# A helical minibinder against galactoside O-acetyltransferase

The target was bacterial galactoside O-acetyltransferase: MKVLKIIQKLWVILANNDTKIRYARKMGVTIGEGCTLLGRVEWGSEPYLISIGNQVRITSGVSFVTHDGGMYVLRNKYADMAQADYFGKICIGNNVFIGVNTMILPGVTIGDNVVIGAGSIVTKSIPSNCVACGVPAKQIKGIESYYEKYKTLAVPTKGLPDCEKKREIIHHFSLLDKAD

The starting minibinder had 65 residues: SFFDSFDEDDIDSMSDDEAAYYLKVFAIAYAEELMRNGGDPEELEEVKEMLESLDPKVAKILFAQ

Here is the predicted structure of the unmutated complex.
């Protein structure tokens, strides 16, 4: 069984999105429709405490922590805590982006229409319709403000084949250089 | 054995090329052990899927029927 577990862990790193999702569900994670798992996602020791809604994109290095390992200190210091554990569910809503290397702690709920910036440590629940980032993660703006900023800055390259996308990106920046 | 000396924590630092190499090596060895010893057919099918994706030529030779 140990060898198969190692094989499965290696496979999930390399596998396509449908397989990554299938293995996460097999481990007990609840995942809705239209989701994307990129690269290496760590589900932690209690994956069955994690629920994820629809249209959620989770990027490489994201870690879910469903228990408080700090109980180790309490177990050693206090006799009445010798057998103590602490667990918290993690719930992610719909239409959420979680940036690379984000850590999400036990008991956190992330609402709908949320962007979590790369490298964040989410220690407390994040409301719907915002952008949050940092260590610890804090809301930095509403999703409408995020929309207004990028409405004129975004380029329409989603869905293009890679070579066409590269050409459009290069063209975009050549136009900016000429705008002076 | 080879598997007993492997540190699972090293997986977190591997490149994708290293992960593919170790996956192929471990999957082949595990599949051969399952076939040799009449192991769990669900596990064998799972490993077969991985190898067919990773290296179809090796999978064809290994699982020839």
């Amino acid at each position: 069984m140990k060898v198969l577990k190692i094989i499965q862990k290696l496979w999930v790193i390399l596998a396509n999105n449908d397989t990554k999702i299938r293995y996460a569900r097999k481990m007990g994670v609840t995942i809705g429709e239209g989701c994307t798992l990129l690269g290496r996602v760590e589900w932690g020791s209690e994956p069955y405490l994690i629920s994820i809604g629809n249209q959620v994109r989770i990027t490489s290095g994201v870690s879910f922590v469903t228990h408080d390992g700090g109980m180790y200190v309490l177990r050693n210091k206090y006799a009445d805590m010798a057998q103590a554990d602490y667990f918290g569910k993690i719930c992610i809503g719909n239409n959420v982006f979680i940036g690379v290397n984000t850590m999400i702690l036990p008991g956190v709920t992330i609402g709908d229409n949320v962007v979590i910036g790369a490298g964040s440590i989410v220690t407390k629940s994040i409301p719907s319709n915002c952008v949050a980032c940092g260590v610890p993660a804090k809301q930095i703006k509403g999703i409408e403000s995020y929309y207004e900023k990028y409405k004129t800055l975004a380029v329409p390259t989603k869905g293009l084949p890679d070579c066409e996308k590269k050409r459009e990106i290069i063209h975009h920046f050549s136009l900016l250089d000429k705008a002076d | 054995s080879f598997f007993d000396s492997f540190d699972e924590d090293d997986i977190d630092s591997m490149s994708d090329d290293e992960a593919a190499y170790y996956l192929k090596v471990f999957a082949i060895a595990y599949a051969e052990e399952l076939m040799r010893n009449g192991g769990d057919p669900e596990e064998l099918e799972e490993v077969k899927e991985m190898l067919e994706s990773l290296d179809p030529k090796v999978a064809k030779i290994l699982f020839a029927q």

The site centred on the target's N-terminal helix, whose nonpolar surface (Val3, Ile6, Ile7, Leu10, Trp11 and Leu14) met the binder's first three helices. Target Lys9, Arg22 and Arg40 formed salt bridges around it. All structures and outcomes were computed rather than measured, with each effect judged by comparing predicted interfaces.

Every variant was made from the current lead, initially the starting design. Swaps always refer to binder residues.

## The charged rim and nonpolar centre

The variant p.Asp16Arg/p.Val47Thr came out far behind in the prediction. Binder Asp16, in helix 2, had paired with target Arg40, while Val47 in helix 3 had grazed target Leu4. Charge reversal would remove that salt bridge, but the variant could not be placed reliably, leaving the cause uncertain.

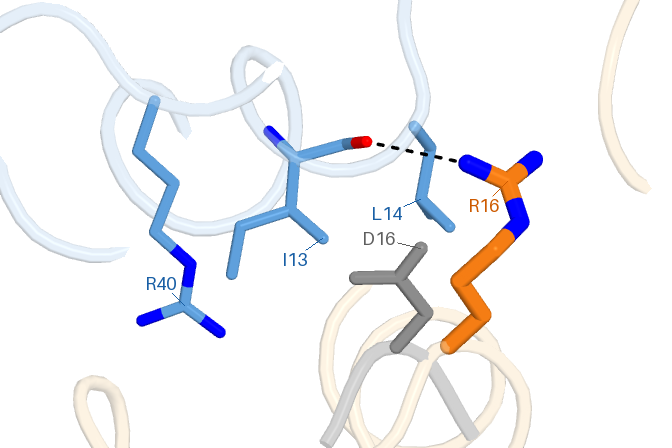
The p.Asp16Arg swap, with the old side chain gray, the new one orange, and target Ile13, Leu14 and Arg40 blue. Each close-up shows one of several predicted models, with close polar atoms joined by dashes; the text counts only contacts that most of the models share.

Next, p.Phe26Asn/p.Met50Ala underperformed in silico. Phe26 in helix 2 had covered target Ile6, Ile7 and Leu10; asparagine reached only Ile7. Met50 in helix 3 had spanned target Ile7, Gln8 and Trp11; alanine retained only Trp11. Both swaps probably reduced nonpolar burial.

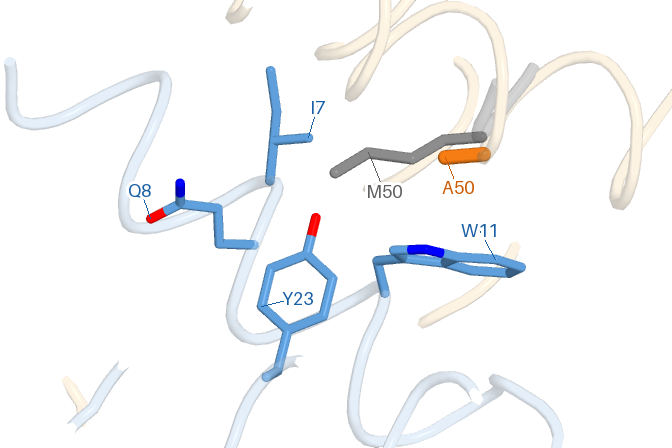
The p.Met50Ala swap beside target Ile7, Gln8, Trp11 and Tyr23.

The variant p.Glu8Ile/p.Asp16Arg/p.Glu49Ile/p.Leu62Val came out ahead in the prediction and became the current lead. In helix 1, Ile8 added target Lys5 and Lys9 to the existing Ile6 contact. Arg16 exchanged the bridge to target Arg40 for hydrogen bonds to the backbone of target Ile13 and Leu14. In helix 3, Ile49 gave up the bridge to target Arg22 and lay against Tyr23, Lys26 and Met27, while binder Val62 made no lasting contact. The isoleucines plausibly suited the hydrocarbon stems of the lysines, although no swap could be credited alone.

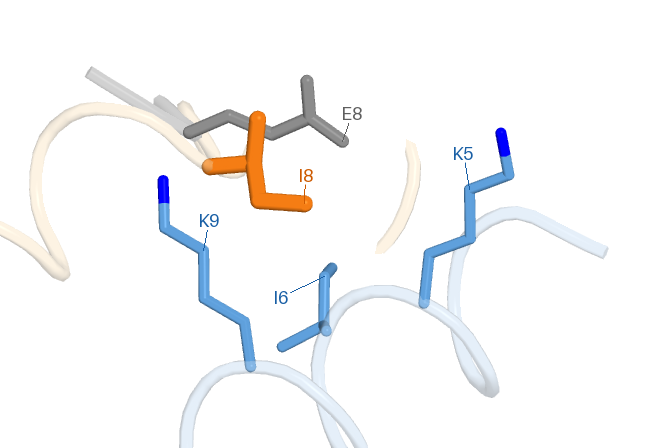
The p.Glu8Ile swap near target Lys5, Ile6 and Lys9, with the old binder overlaid on the new pose.

For p.Asp4Trp/p.Arg16Phe/p.Tyr30Leu/p.Met50Leu, the predicted effect was strongly negative. No dependable arrangement emerged to explain it. Phenylalanine could not reproduce arginine's side-chain hydrogen bonds, and the other swaps disturbed the binder's loop Asp4 at target Lys2, Tyr30 at target Met1, Val3 and Ile7, and Met50 at target Gln8, Trp11 and Tyr23.

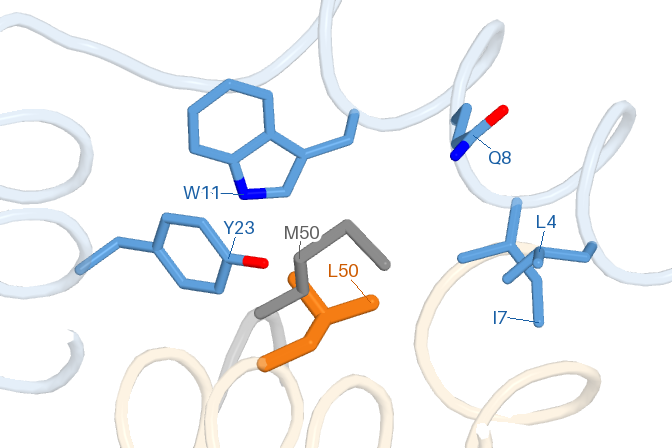
The p.Met50Leu swap among target Leu4, Ile7, Gln8, Trp11 and Tyr23.

The pair p.Phe26Val/p.Glu52Thr underperformed badly in silico. Valine kept target Ile7 but lost Ile6, perhaps for lack of reach, and threonine lost a faint contact with target Lys26. The binder loop's backbone hydrogen bonds from Asp4 and Phe6 to target Lys2 also disappeared.

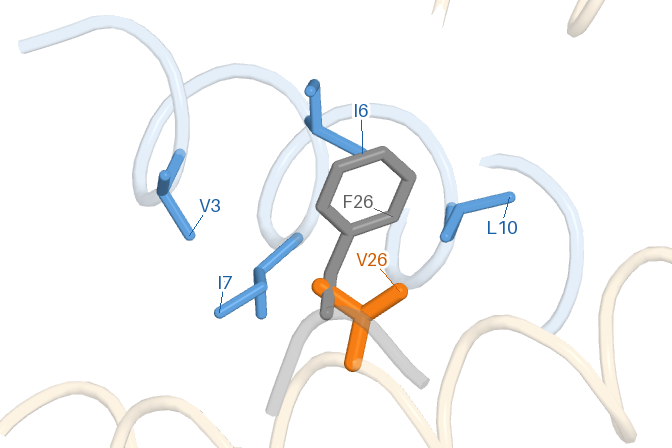
The p.Phe26Val swap facing target Val3, Ile6, Ile7 and Leu10.

## The flanks of the target helix

The helix 1 variant p.Ile8Lys/p.Asp9Gln/p.Ile11Leu/p.Asp12Trp was predicted to be very harmful. Positions 8, 9 and 12 disengaged, ending Asp12's salt bridge with target Lys9. Where Ile11 had touched target Ile6, Lys9, Leu10 and Ile13, leucine held only Leu10. Adding positive charge and removing acids probably suited this lysine-bearing flank poorly.

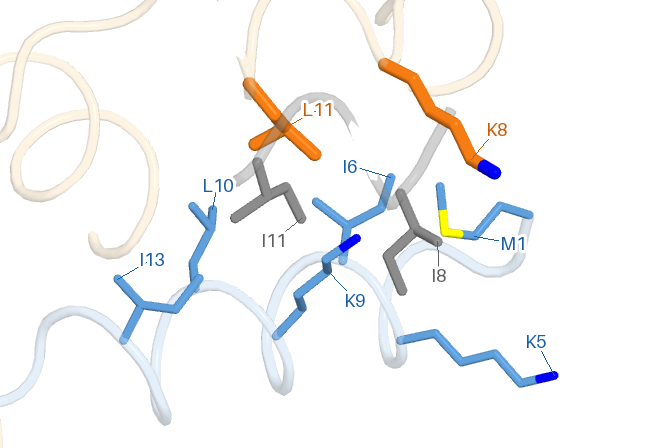
The p.Ile8Lys/p.Ile11Leu swaps near target Lys5, Ile6, Lys9, Leu10 and Ile13.

With p.Ile49His/p.Leu54Val, the design fell far behind in the prediction. The more polar His49 left target Tyr23, Lys26 and Met27 and merely brushed Trp11. Binder Leu54, also in helix 3, had contacted target Trp11, Leu14 and Thr19; the shorter valine kept only Leu14. Helix 3 appeared to have lost nonpolar support.

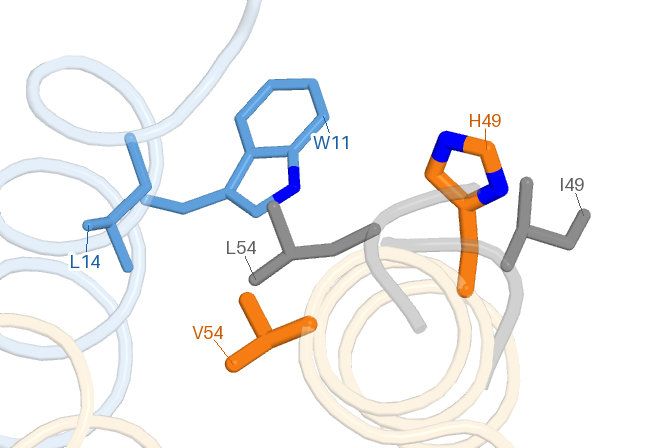
The p.Ile49His/p.Leu54Val swaps near target Trp11 and Leu14, with the old binder overlaid on the new pose.

The predicted effect of p.Ala20Ile/p.Glu43Met was sharply negative. Ala20 in helix 2 had rested against target Leu14, and Glu43 in helix 3 against target Leu4. Crowding by the branched isoleucine was possible, but the modelled complex was too uncertain to show it.

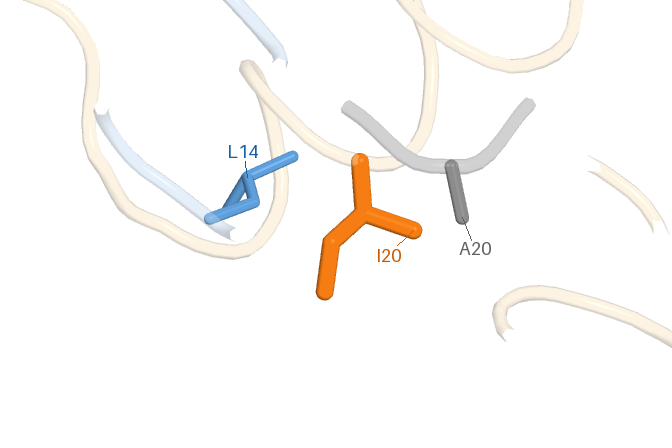
The p.Ala20Ile swap beside target Leu14.

In helix 2, p.Ala19Met/p.Phe26Asn came out behind in the prediction. Methionine extended alanine's contact with target Leu14 to Leu10 and Ile13, but Asn26 only skimmed target Val3 and Ile7. Losing the aromatic ring may have outweighed the added packing.

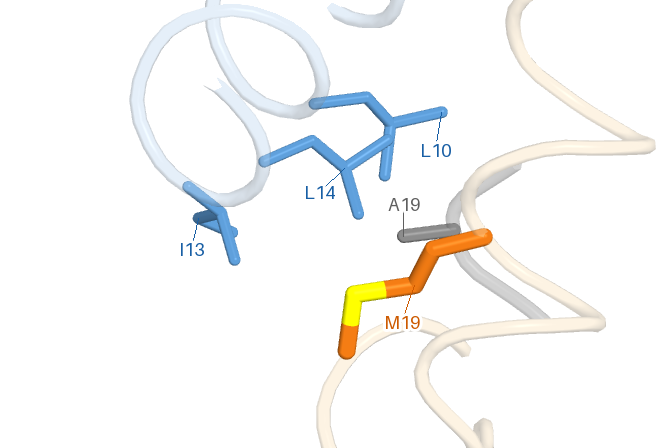
The p.Ala19Met swap against target Leu10, Ile13 and Leu14.

## The target's N-terminus and Gln8

The variant p.Asp4Glu/p.Glu46Met greatly underperformed in silico. Asp4 had made a backbone hydrogen bond with target Lys2, and Glu46 in helix 3 had hydrogen-bonded to target Gln8. Without a trustworthy placement, the contacts could not explain the result.

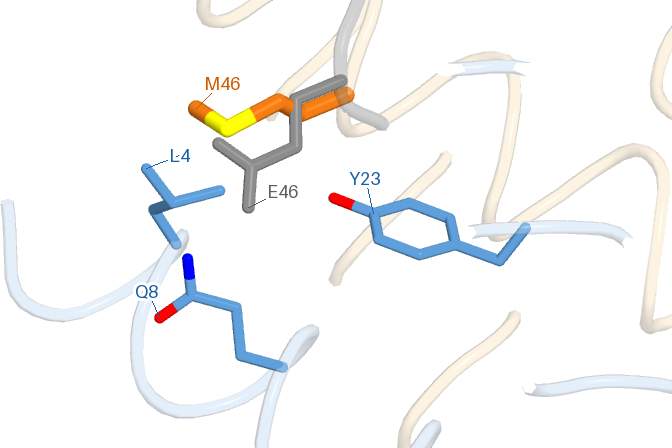
The p.Glu46Met swap near target Leu4, Gln8 and Tyr23, with the variant overlaid on the earlier pose.

The pair p.Phe6Ile/p.Tyr30Leu was predicted to be harmless, though it was not retained. Binder position 6 lost its backbone bond to target Lys2 and most of its contact with target Ile6. Leu30 kept target Val3 and Ile7 but released Met1. Neither ring seemed essential.

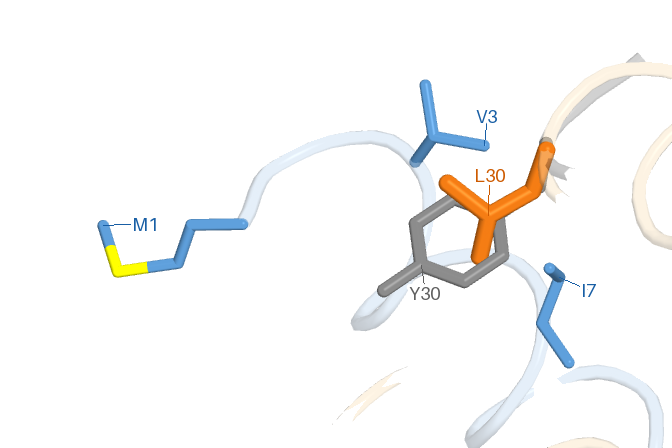
The p.Tyr30Leu swap beside target Met1, Val3 and Ile7.

With p.Phe3Gln/p.Ile8Trp, the prediction was about level, and the current lead stayed. Gln3 in the binder's loop still touched target Val3, and Trp8 covered target Lys5, Ile6 and Lys9 as isoleucine had. The bonds from binder Asp4 and Phe6 to target Lys2 vanished, suggesting that they were dispensable.

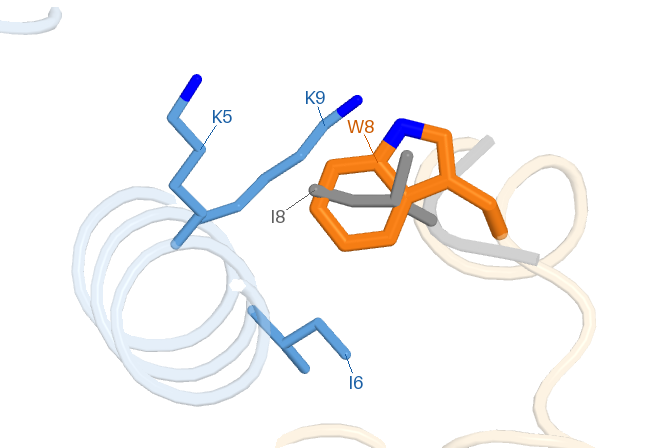
The p.Ile8Trp swap against target Lys5, Ile6 and Lys9.

## Around target Trp11 and along binder helix 2

The variant p.Glu46Leu/p.Ser53Trp finished far behind in the prediction. Leucine could not keep the hydrogen bond to target Gln8. Ser53 in helix 3 had hydrogen-bonded to target Trp11 while nestling against Arg22 and Tyr23. Tryptophan may have been too bulky there, although no reliable complex confirmed this.

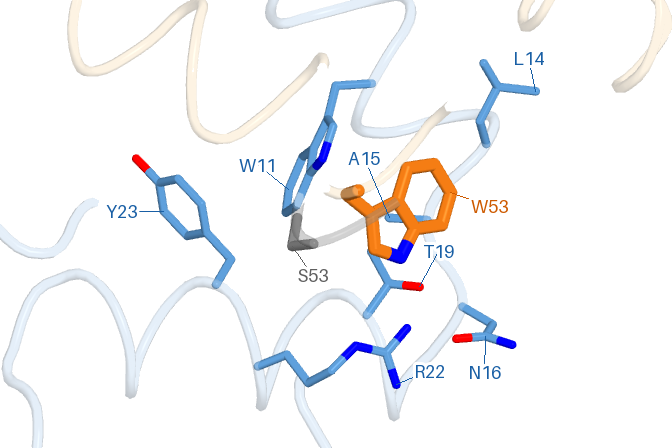
The p.Ser53Trp swap near target Trp11, Thr19, Arg22 and Tyr23, with the variant overlaid on the earlier pose.

The pair p.Leu23Phe/p.Glu42Arg outperformed the current lead in silico and replaced it. In helix 2, Phe23 kept leucine's contacts with target Ile7, Leu10 and Leu14 and added Trp11. Position 42 in helix 3 had no persistent partner before or after, so aromatic packing was the likelier explanation, though it was not tested alone.

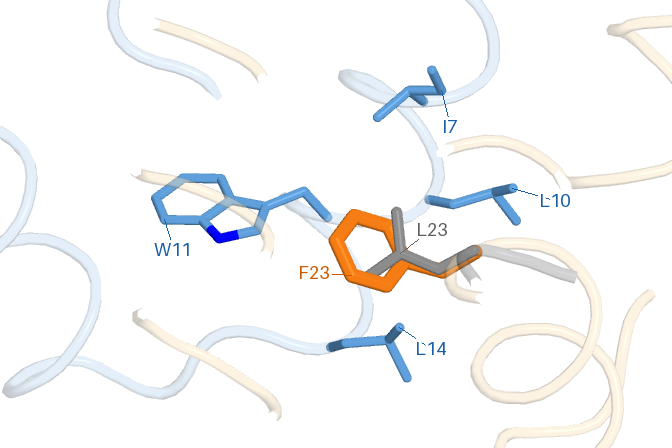
The p.Leu23Phe swap among target Ile7, Leu10, Trp11 and Leu14.

For p.Ala19Asp/p.Ala20Val/p.Phe23Leu/p.Phe26Leu, the predicted effect was heavily negative. Asp19 put a charge against target Leu14, which Val20 scarcely reached. Leu23 kept the ring's partners, but Leu26 lost target Ile6, and binder Ile8 lost its packing. Less nonpolar coverage by helix 2 may have loosened the neighbouring helix too.

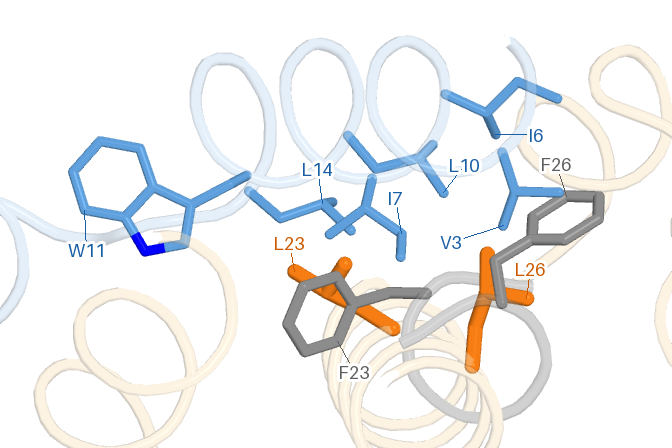
The p.Phe23Leu/p.Phe26Leu swaps facing target Ile6, Ile7, Leu10, Trp11 and Leu14.

The combination p.Ala19Met/p.Glu46Met was predicted to be helpful and became the current lead. Met19 again reached beyond target Leu14 to Leu10 and Ile13, while Met46 traded the hydrogen bond with target Gln8 for contact with target Met27. Both flexible side chains plausibly enlarged the nonpolar interface. Each had appeared in a losing variant, which suggested that the accompanying swaps or the background mattered.

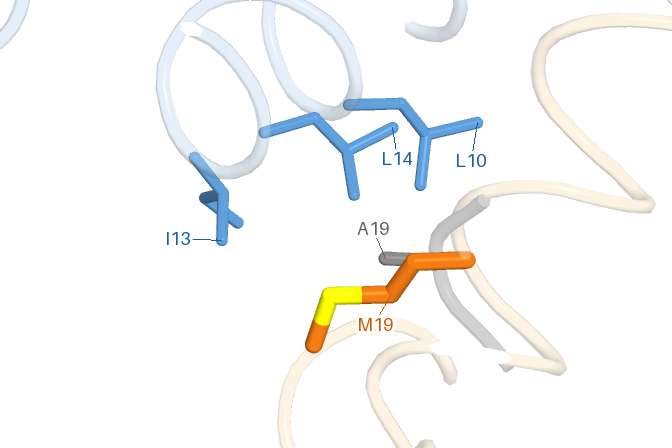
The p.Ala19Met swap beside target Leu10, Ile13 and Leu14.

The predicted effect of p.Tyr30His/p.Ala31Ser was roughly neutral, and neither swap was kept. His30 held target Val3 and Ile7 but lost Met1 and Leu4, while position 31 remained without a steady partner. As with leucine at position 30, the retained contacts appeared sufficient.

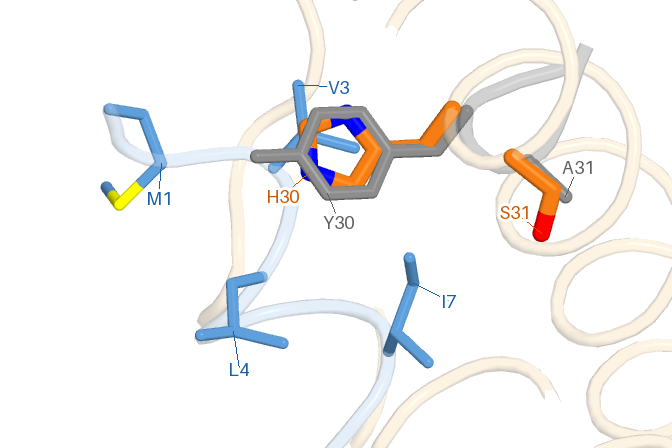
The p.Tyr30His/p.Ala31Ser swaps near target Met1, Val3, Leu4 and Ile7.

## The whole interface

The best design carried p.Glu8Ile/p.Asp16Arg/p.Ala19Met/p.Leu23Phe/p.Glu42Arg/p.Glu46Met/p.Glu49Ile/p.Leu62Val. It came out far ahead of the start in the prediction, with a confidently modelled interface.

Its sequence was: SFFDSFDIDDIDSMSRDEMAYYFKVFAIAYAEELMRNGGDPRELEMVKIMLESLDPKVAKIVFAQ

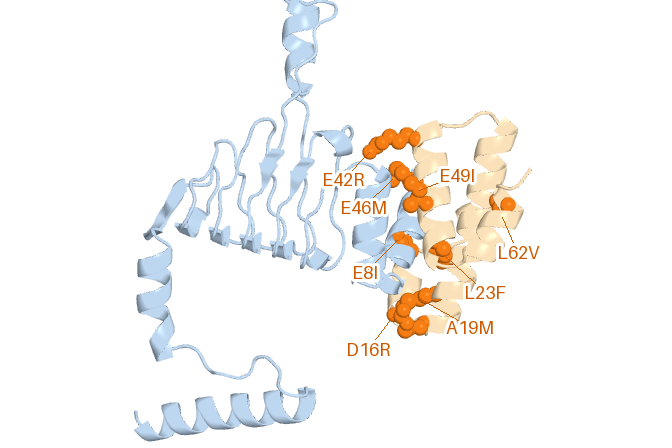
The final complex, with the target pale blue, the binder pale orange and side chains that differ from the start as orange spheres.

The predictions favored a broad nonpolar binder face: Phe23 and Phe26 over target Ile6, Ile7, Leu10 and Trp11, flanked by a large hydrophobic residue at position 8, methionines at 19, 46 and 50, and aliphatic Ile11, Ile49 and Leu54. The favored polar contacts joined binder Asp12 to target Lys9, Arg16 to the target backbone, and Ser53 to target Trp11. Binder positions 3, 6 and 30 tolerated change.

The predictions disfavored variants that shrank binder Phe26 or Leu54, replaced Met50, enlarged Ala20 or Ser53, or made helix 1 more positive beside the target's lysines. Because swaps always came in groups, each of these preferences remained an inference.